The target is a FadR/GntR family transcriptional regulator from Sulfitobacter indolifex, possibly a single domain of the protein, and the starting design is a 90-residue minibinder. All structures and binding outcomes here come from prediction, not from measurement.

Target: MTSTERRRLLKQTIVARRGVEIMIAELAVAEATDAALDGVESYLKHADSDLVRTKLAHAIDLEFEKKVAWATGNPYVAALQDEAHRYFRAVWEAEKIMPHSADVRSAQHWEILASLRARDSKRAVELMTAHLDAQGLGNNPSN

Starting design: SDEIVARLAKEYASDIITVVDGTEELSDDEAYELVKFILNHMADDQSSEDKIRIAKGAIEIVKEEYKDSDNEIAKKFVKATKKFIAEEKA

In silico complex, binder last:
Amino acid sequence: MTSTERRRLLKQTIVARRGVEIMIAELAVAEATDAALDGVESYLKHADSDLVRTKLAHAIDLEFEKKVAWATGNPYVAALQDEAHRYFRAVWEAEKIMPHSADVRSAQHWEILASLRARDSKRAVELMTAHLDAQGLGNNPSN
Amino acid sequence: SDEIVARLAKEYASDIITVVDGTEELSDDEAYELVKFILNHMADDQSSEDKIRIAKGAIEIVKEEYKDSDNEIAKKFVKATKKFIAEEKA
Repeated sequence: MTSTERRRLLKQTIVARRGVEIMIAELAVAEATDAALDGVESYLKHADSDLVRTKLAHAIDLEFEKKVAWATGNPYVAALQDEAHRYFRAVWEAEKIMPHSADVRSAQHWEILASLRARDSKRAVELMTAHLDAQGLGNNPSN
Repeated sequence: SDEIVARLAKEYASDIITVVDGTEELSDDEAYELVKFILNHMADDQSSEDKIRIAKGAIEIVKEEYKDSDNEIAKKFVKATKKFIAEEKA
């Protein structure tokens, strides 16, 4: 498989992942308790070290998304996300690609959490979409 | 379950390999801090016993990936993961 074909597959997995994560963001706005969101916040605080941010940026993104999905309290939504993450990892592992701008991605996670606490569905969807498009493979950045 | 442990071992090994391939310099202490973060967050709902199983499975995957090279960063991660296992048994 050529490098061009692998990059095309990566984009397709990101499109699928984006669809699942938008649904999760809407559900988290509606269903995640403040206590569950405290768990997401605790994770982000632990992920904030310079070493972790710079070396594990990819893992931090997927784990943040996982924490949000579990905060919805819906195991079926978490299962759909898990499958989308496995498709993404299968291509990403073959390409050994690191995300850019670990600090920007961390800031995006904190903004998404703030939108969930504010129960602002439109803002949460905008921020999640921009976060996934920031991998350099996204579609139109506007909502 | 055994399926979850095997999947997490593969995911942990994948995270290590990504760091190894993207890193020119890393201290033993930095490798150990990354190992602790990955295993404690990826497997935060797993027992110490299952974290050890995950770590052992991941060591074998990392060793296989670099079996034909003398990668110093990979060696540091294997050493750091063995240190994690020793601490979890204590």

The binder sits mainly on two of its helices. On helix 1, R7 and D15 form salt bridges with target D82 and R89, E11 lies against R89, and S14 hydrogen-bonds to E93. Further along, T18 meets target H58, W92 and M98, while V19 and the loop residue T23 meet K55.

On helix 2, E30, L34, F37, I38 and H41 cover a largely nonpolar stretch of the target between Y43 and L56. Binder D44, in the next loop, pairs with target K67, and E65 on helix 3 pairs with K96. Each mutant is made from, and compared with, the baseline, meaning the best design so far.

## Mutant 1: H41F

H41F leaves predicted binding about the same. On binder helix 2, histidine rests against target H46. Phenylalanine keeps that contact and adds Y43, with a backbone hydrogen bond to target K67. Either ring seems acceptable, and the baseline keeps histidine.

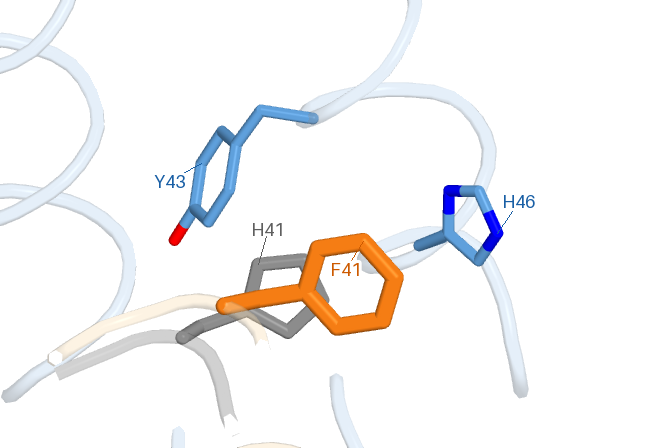
H41F beside target Y43 and H46, with the old side chain in gray, the new one in orange and target residues in blue. Dashes in these pictures mark polar contacts in a single prediction; the text counts only contacts that most of the models share.

## Mutant 2: L26K

L26K brings a large predicted loss and is dropped. The leucine, in the loop before helix 2, only grazes target L51, and the mutant has no reliable pose. So light a contact does not explain the result; leucine may instead support the binder's own structure.

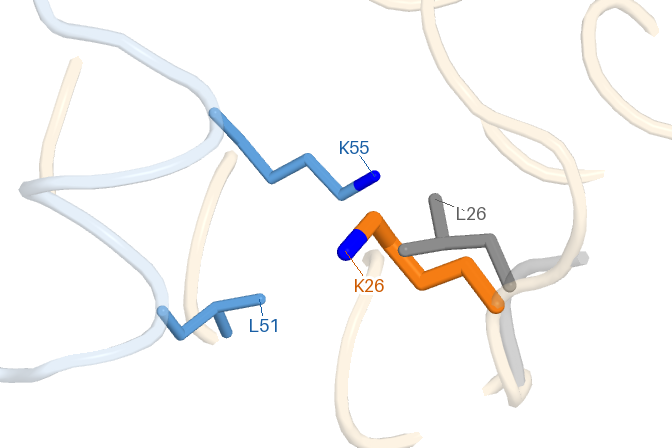
L26K laid onto the baseline pose, near target L51 and K55.

## Mutant 3: F37I

The predicted effect of F37I is strongly negative. From helix 2, the phenylalanine ring fits among target Y43, H46, A47, V52 and L56. With isoleucine, the binder cannot be placed with confidence. A shorter, branched side chain probably fails to fill this site, so phenylalanine stays.

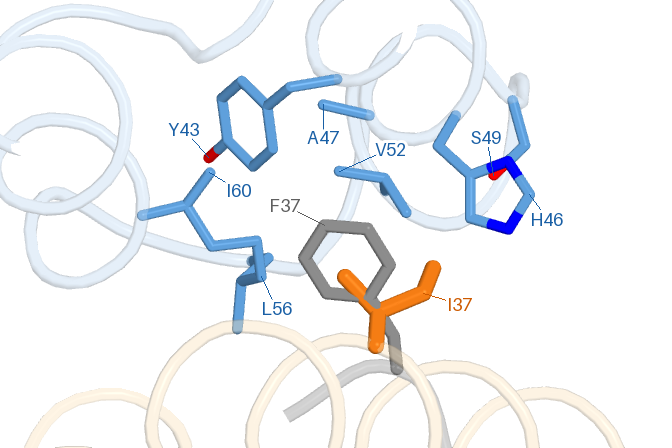
F37I among target Y43, H46, A47, V52 and L56.

## Mutant 4: L34K

L34K comes out far behind in the prediction and is discarded. The leucine on helix 2 nestles against target L51, V52, K55 and L56, whereas the mutant finds no dependable pose. Lysine would put a charge on a greasy surface beside the already positive K55, a likely double penalty.

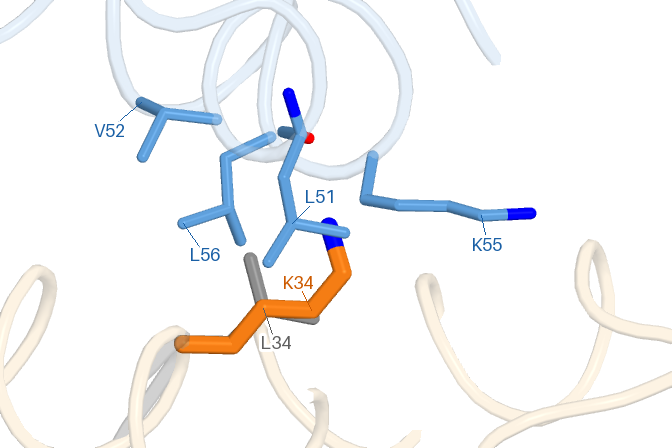
L34K laid onto the baseline pose, with target L51, V52, K55 and L56.

## Mutant 5: D15Y

The predicted effect of D15Y is neutral, and aspartate stays. On helix 1, its salt bridge with target R89 gives way to a tyrosine hydrogen bond to the same residue, plus contact with target A59. Binder E11 now forms a salt bridge with R89, which may compensate.

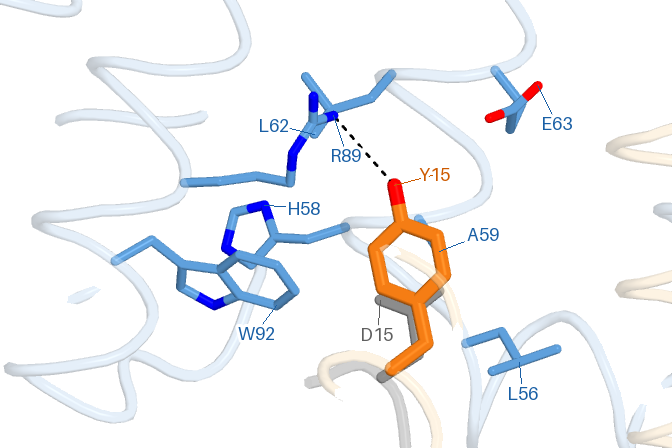
D15Y with nearby target residues, including H58, A59 and R89.

## Mutant 6: L34R

L34R is predicted to impair binding severely and is not kept. Leucine's fit against target L51, V52, K55 and L56 is again replaced by an uncertain pose. Arginine and lysine both have long hydrocarbon stems, but these apparently cannot offset a positive tip here.

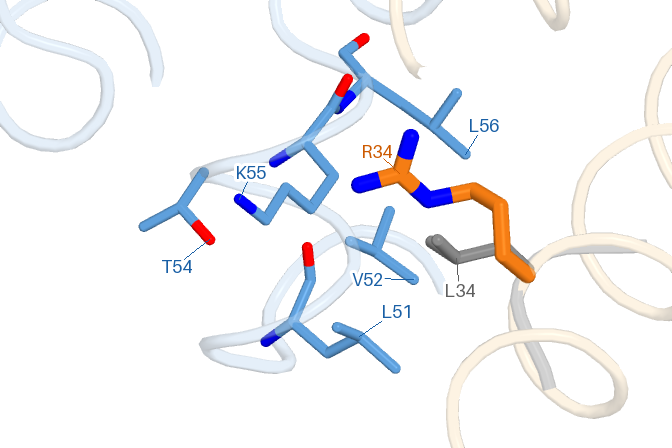
L34R laid onto the baseline pose, with target L51, V52, K55 and L56.

## Mutant 7: D21Q

D21Q is predicted to improve binding and enters the baseline. The aspartate on helix 1 has no consistent target contact, and glutamine merely brushes target K96. That hardly accounts for the gain. Glutamine generally suits a helix better than aspartate, so the benefit may lie within the binder.

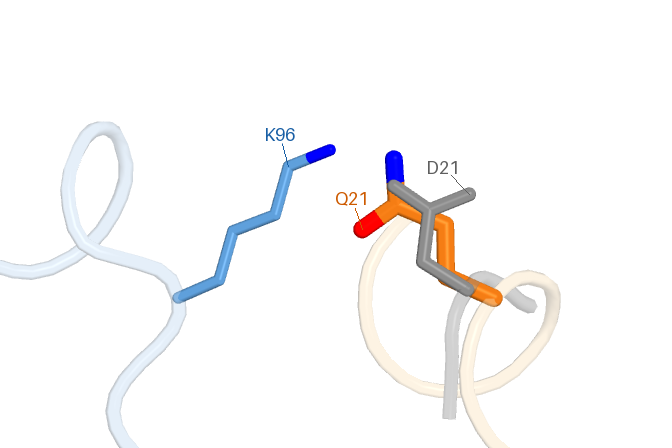
D21Q near target K96.

## Mutant 8: F37V

F37V gives a steep predicted loss and is set aside. Where phenylalanine spans the target surface from Y43 and H46 to V52 and L56, valine yields no trustworthy pose. It is smaller even than isoleucine and would presumably leave much of the site empty.

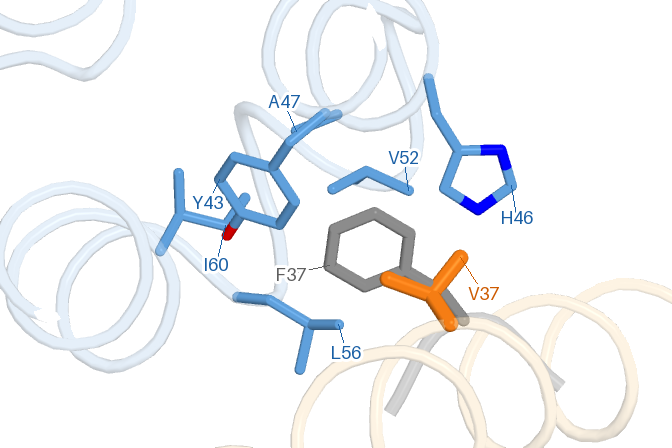
F37V among target Y43, H46, A47, V52, L56 and I60.

## Mutant 9: I38M

I38M comes out ahead in the prediction and is carried forward with D21Q. Both side chains lie against target L56 from helix 2, so no new partner explains the gain. Methionine, longer and unbranched, may settle more comfortably onto that leucine.

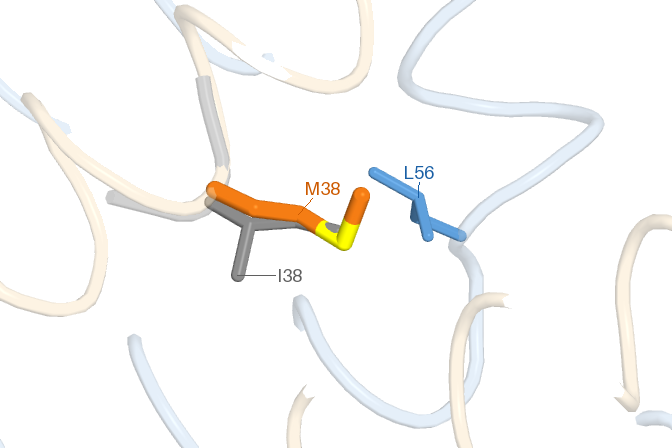
I38M against target L56.

## Mutant 10: T23S

With T23S, the prediction hardly moves. Threonine and serine both hydrogen-bond to target K55 from the loop after helix 1. The shared hydroxyl appears sufficient and the methyl group dispensable. The baseline retains threonine.

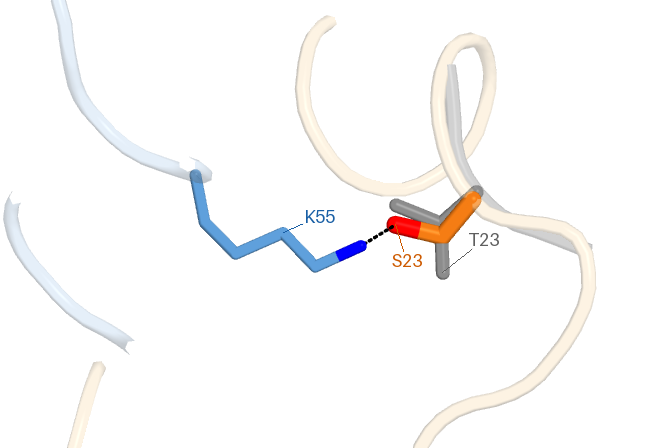
T23S beside target K55.

## Mutant 11: F37L

For F37L, the predicted effect is sharply negative, so phenylalanine remains. The ring's seat among target Y43, H46, A47, V52 and L56 is replaced by an unreliable pose. Leucine is hydrophobic and favors helices, which suggests that what it lacks is the ring's size and flat shape.

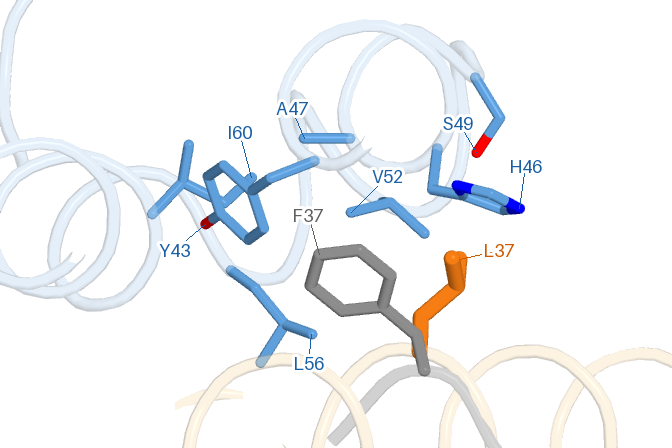
F37L laid onto the baseline pose, with target Y43, H46, A47, V52 and L56.

## Mutant 12: V19L

V19L falls far behind the baseline in the prediction and is dropped. On helix 1, valine rests on target K55; leucine also reaches L56, and binder H41 picks up target Y43. However, binder T23 loses its hydrogen bond to K55, and binder M42, which in the baseline touches target A59 and E63, loses both. The extra bulk may push the binder out of its seat.

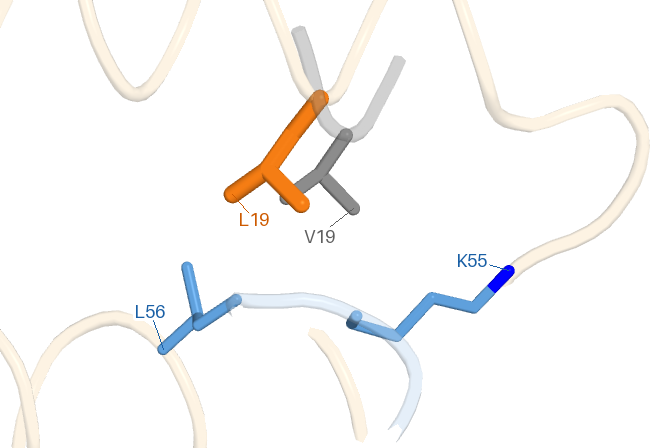
V19L against target K55 and L56.

## Mutant 13: F37I

F37I, now on the baseline carrying D21Q/I38M, again produces a large predicted loss and is discarded. Phenylalanine's contacts with target Y43, H46, A47, V52 and L56 give way to no credible pose. The accumulated mutations do not appear to ease the need for the ring.

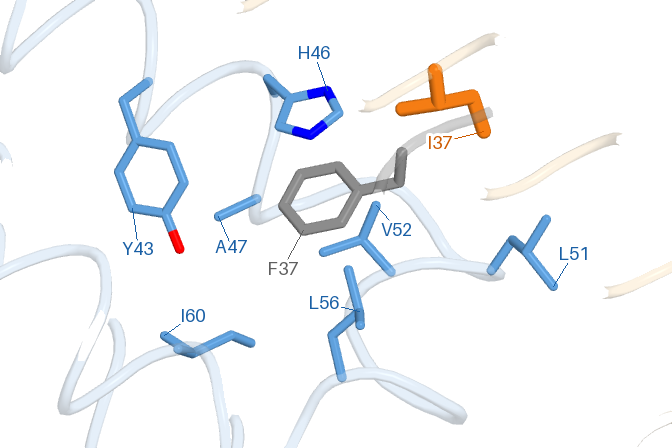
F37I with surrounding target residues, including Y43, H46, V52 and L56.

## Mutant 14: M42L

M42L is predicted to impair binding greatly and is not adopted. Near the end of helix 2, methionine lies against target A59 and E63. Leucine loses A59 and only skims E63 and K66. Its shorter, forked side chain may lack the reach to follow this surface.

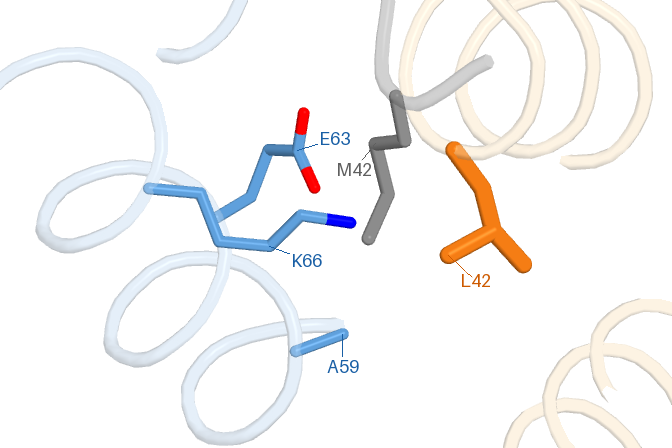
M42L near target A59, E63 and K66.

## Mutant 15: T23D

T23D comes out level in the prediction, and threonine stays. The loop's hydrogen bond to target K55 becomes a salt bridge, with aspartate also lying against the lysine. Charge pairing brings no evident advantage, perhaps because surrounding water weakens it. Each oxygen-bearing side chain tried here serves about equally.

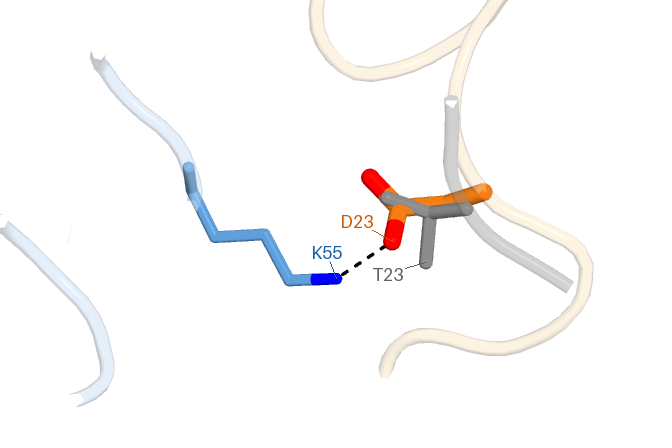
T23D beside target K55.

## Mutant 16: M42Q

The predicted effect of M42Q is positive, and it joins D21Q/I38M in the baseline. Glutamine gives up methionine's contact with target A59 but keeps E63, and it both rests on and hydrogen-bonds to target Y43. Binder H41 also gains contact with Y43, and binder S14 with target E93. Unlike leucine, glutamine preserves a long, flexible stem, and its amide probably suits these polar neighbors better than methionine's tip does.

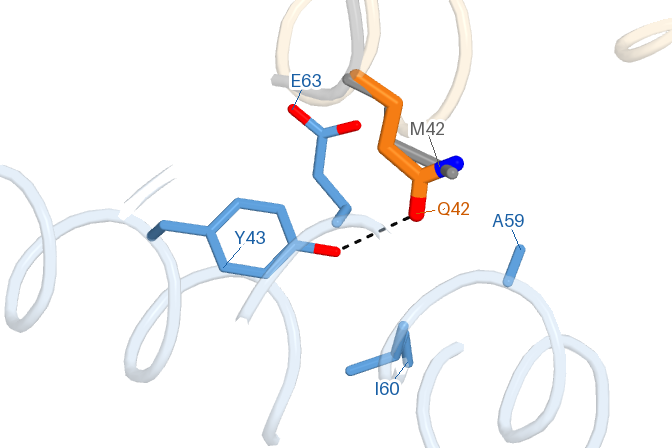
M42Q among target Y43, A59, I60 and E63.

## Mutant 17: E30Y

E30Y leads to a heavy predicted loss and is dropped. Both glutamate and tyrosine touch target L51 from early in helix 2, so the local contact explains little. Elsewhere, binder Q42 loses its hydrogen bond to target Y43, while binder T23 and D45 no longer rest against target K55 and W70, respectively. The bulky ring may tilt the binder, with effects reaching the far end of the helix.

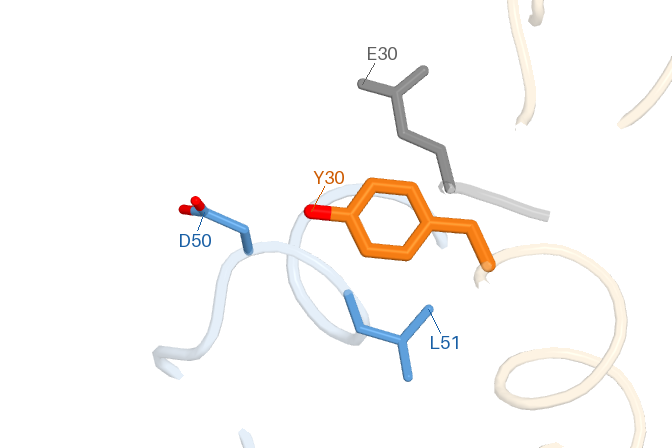
E30Y near target D50 and L51.

## Mutant 18: E11D

E11D makes no real difference to predicted binding, so glutamate is retained. On helix 1, aspartate keeps the contact with target R89 and adds a salt bridge to it, but also sits close to the negative target E93. Attraction and repulsion may roughly cancel.

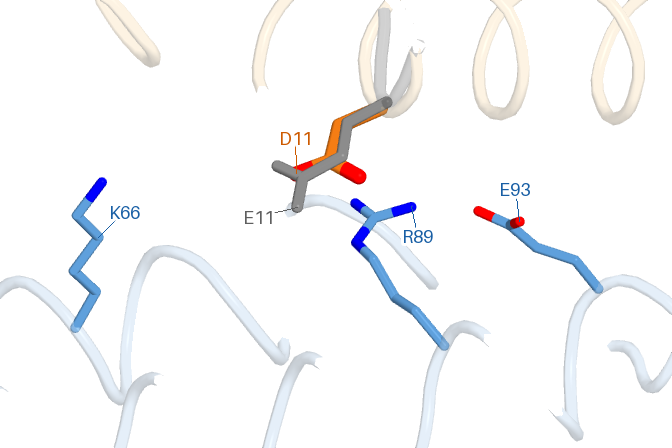
E11D near target K66, R89 and E93.

## Mutant 19: D44P

D44P is neither a predicted gain nor a loss, and aspartate stays. In the loop after helix 2, it pairs with target K67 but lies near the like-charged E63. Proline removes both interactions and leans on target W70, while binder E11 gains a salt bridge with target K66. Meanwhile binder S14, T23 and D45 lose their packing against target E93, K55 and W70, respectively. These exchanges appear to balance.

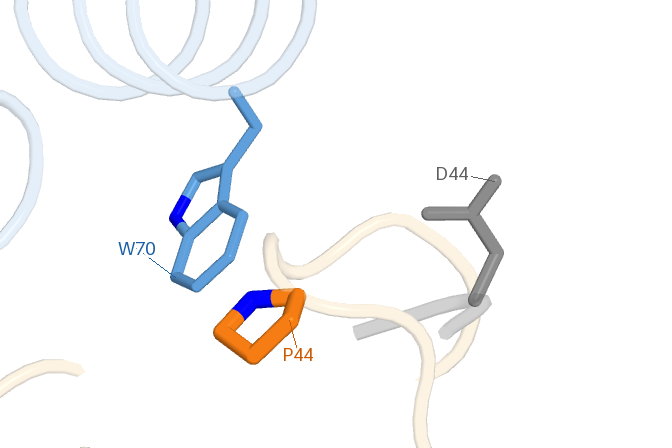
D44P near target W70, with the baseline binder laid onto the new pose.

## Final design

The best design is D21Q/I38M/M42Q. It comes out far ahead of the start in the prediction, and its interface is modelled with confidence.

Final sequence: SDEIVARLAKEYASDIITVVQGTEELSDDEAYELVKFMLNHQADDQSSEDKIRIAKGAIEIVKEEYKDSDNEIAKKFVKATKKFIAEEKA

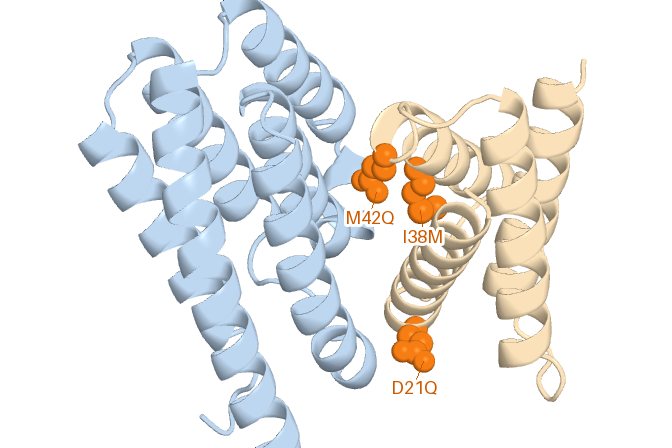
The final complex, with the target in pale blue, the binder in pale orange and the side chains changed by D21Q/I38M/M42Q as orange spheres.

## What the target wants

The predictions favor a hydrophobic center on binder helix 2. Position 37 calls for phenylalanine, spanning target Y43, H46, A47, V52, L56 and I60; isoleucine, valine and leucine are poor substitutes. Position 34 favors leucine over a positive charge against target L51, V52, K55 and L56. Methionine is preferred to isoleucine at 38, and position 42 favors a long, unbranched side chain, with glutamine best at reaching target Y43.

The polar contacts around this center are more forgiving in the predictions. Binder position 23 accepts a hydroxyl or carboxylate facing target K55, either acid works at 11 near R89, and the substitutions tried at 15, 41 and 44 change little. Glutamine is favored over aspartate at 21, although it makes no steady contact in the final design.

The predictions argue against enlarging binder V19 to leucine, placing tyrosine at 30, or replacing L26 with lysine. Throughout, they favor keeping the whole interface seated over adding a contact at one position.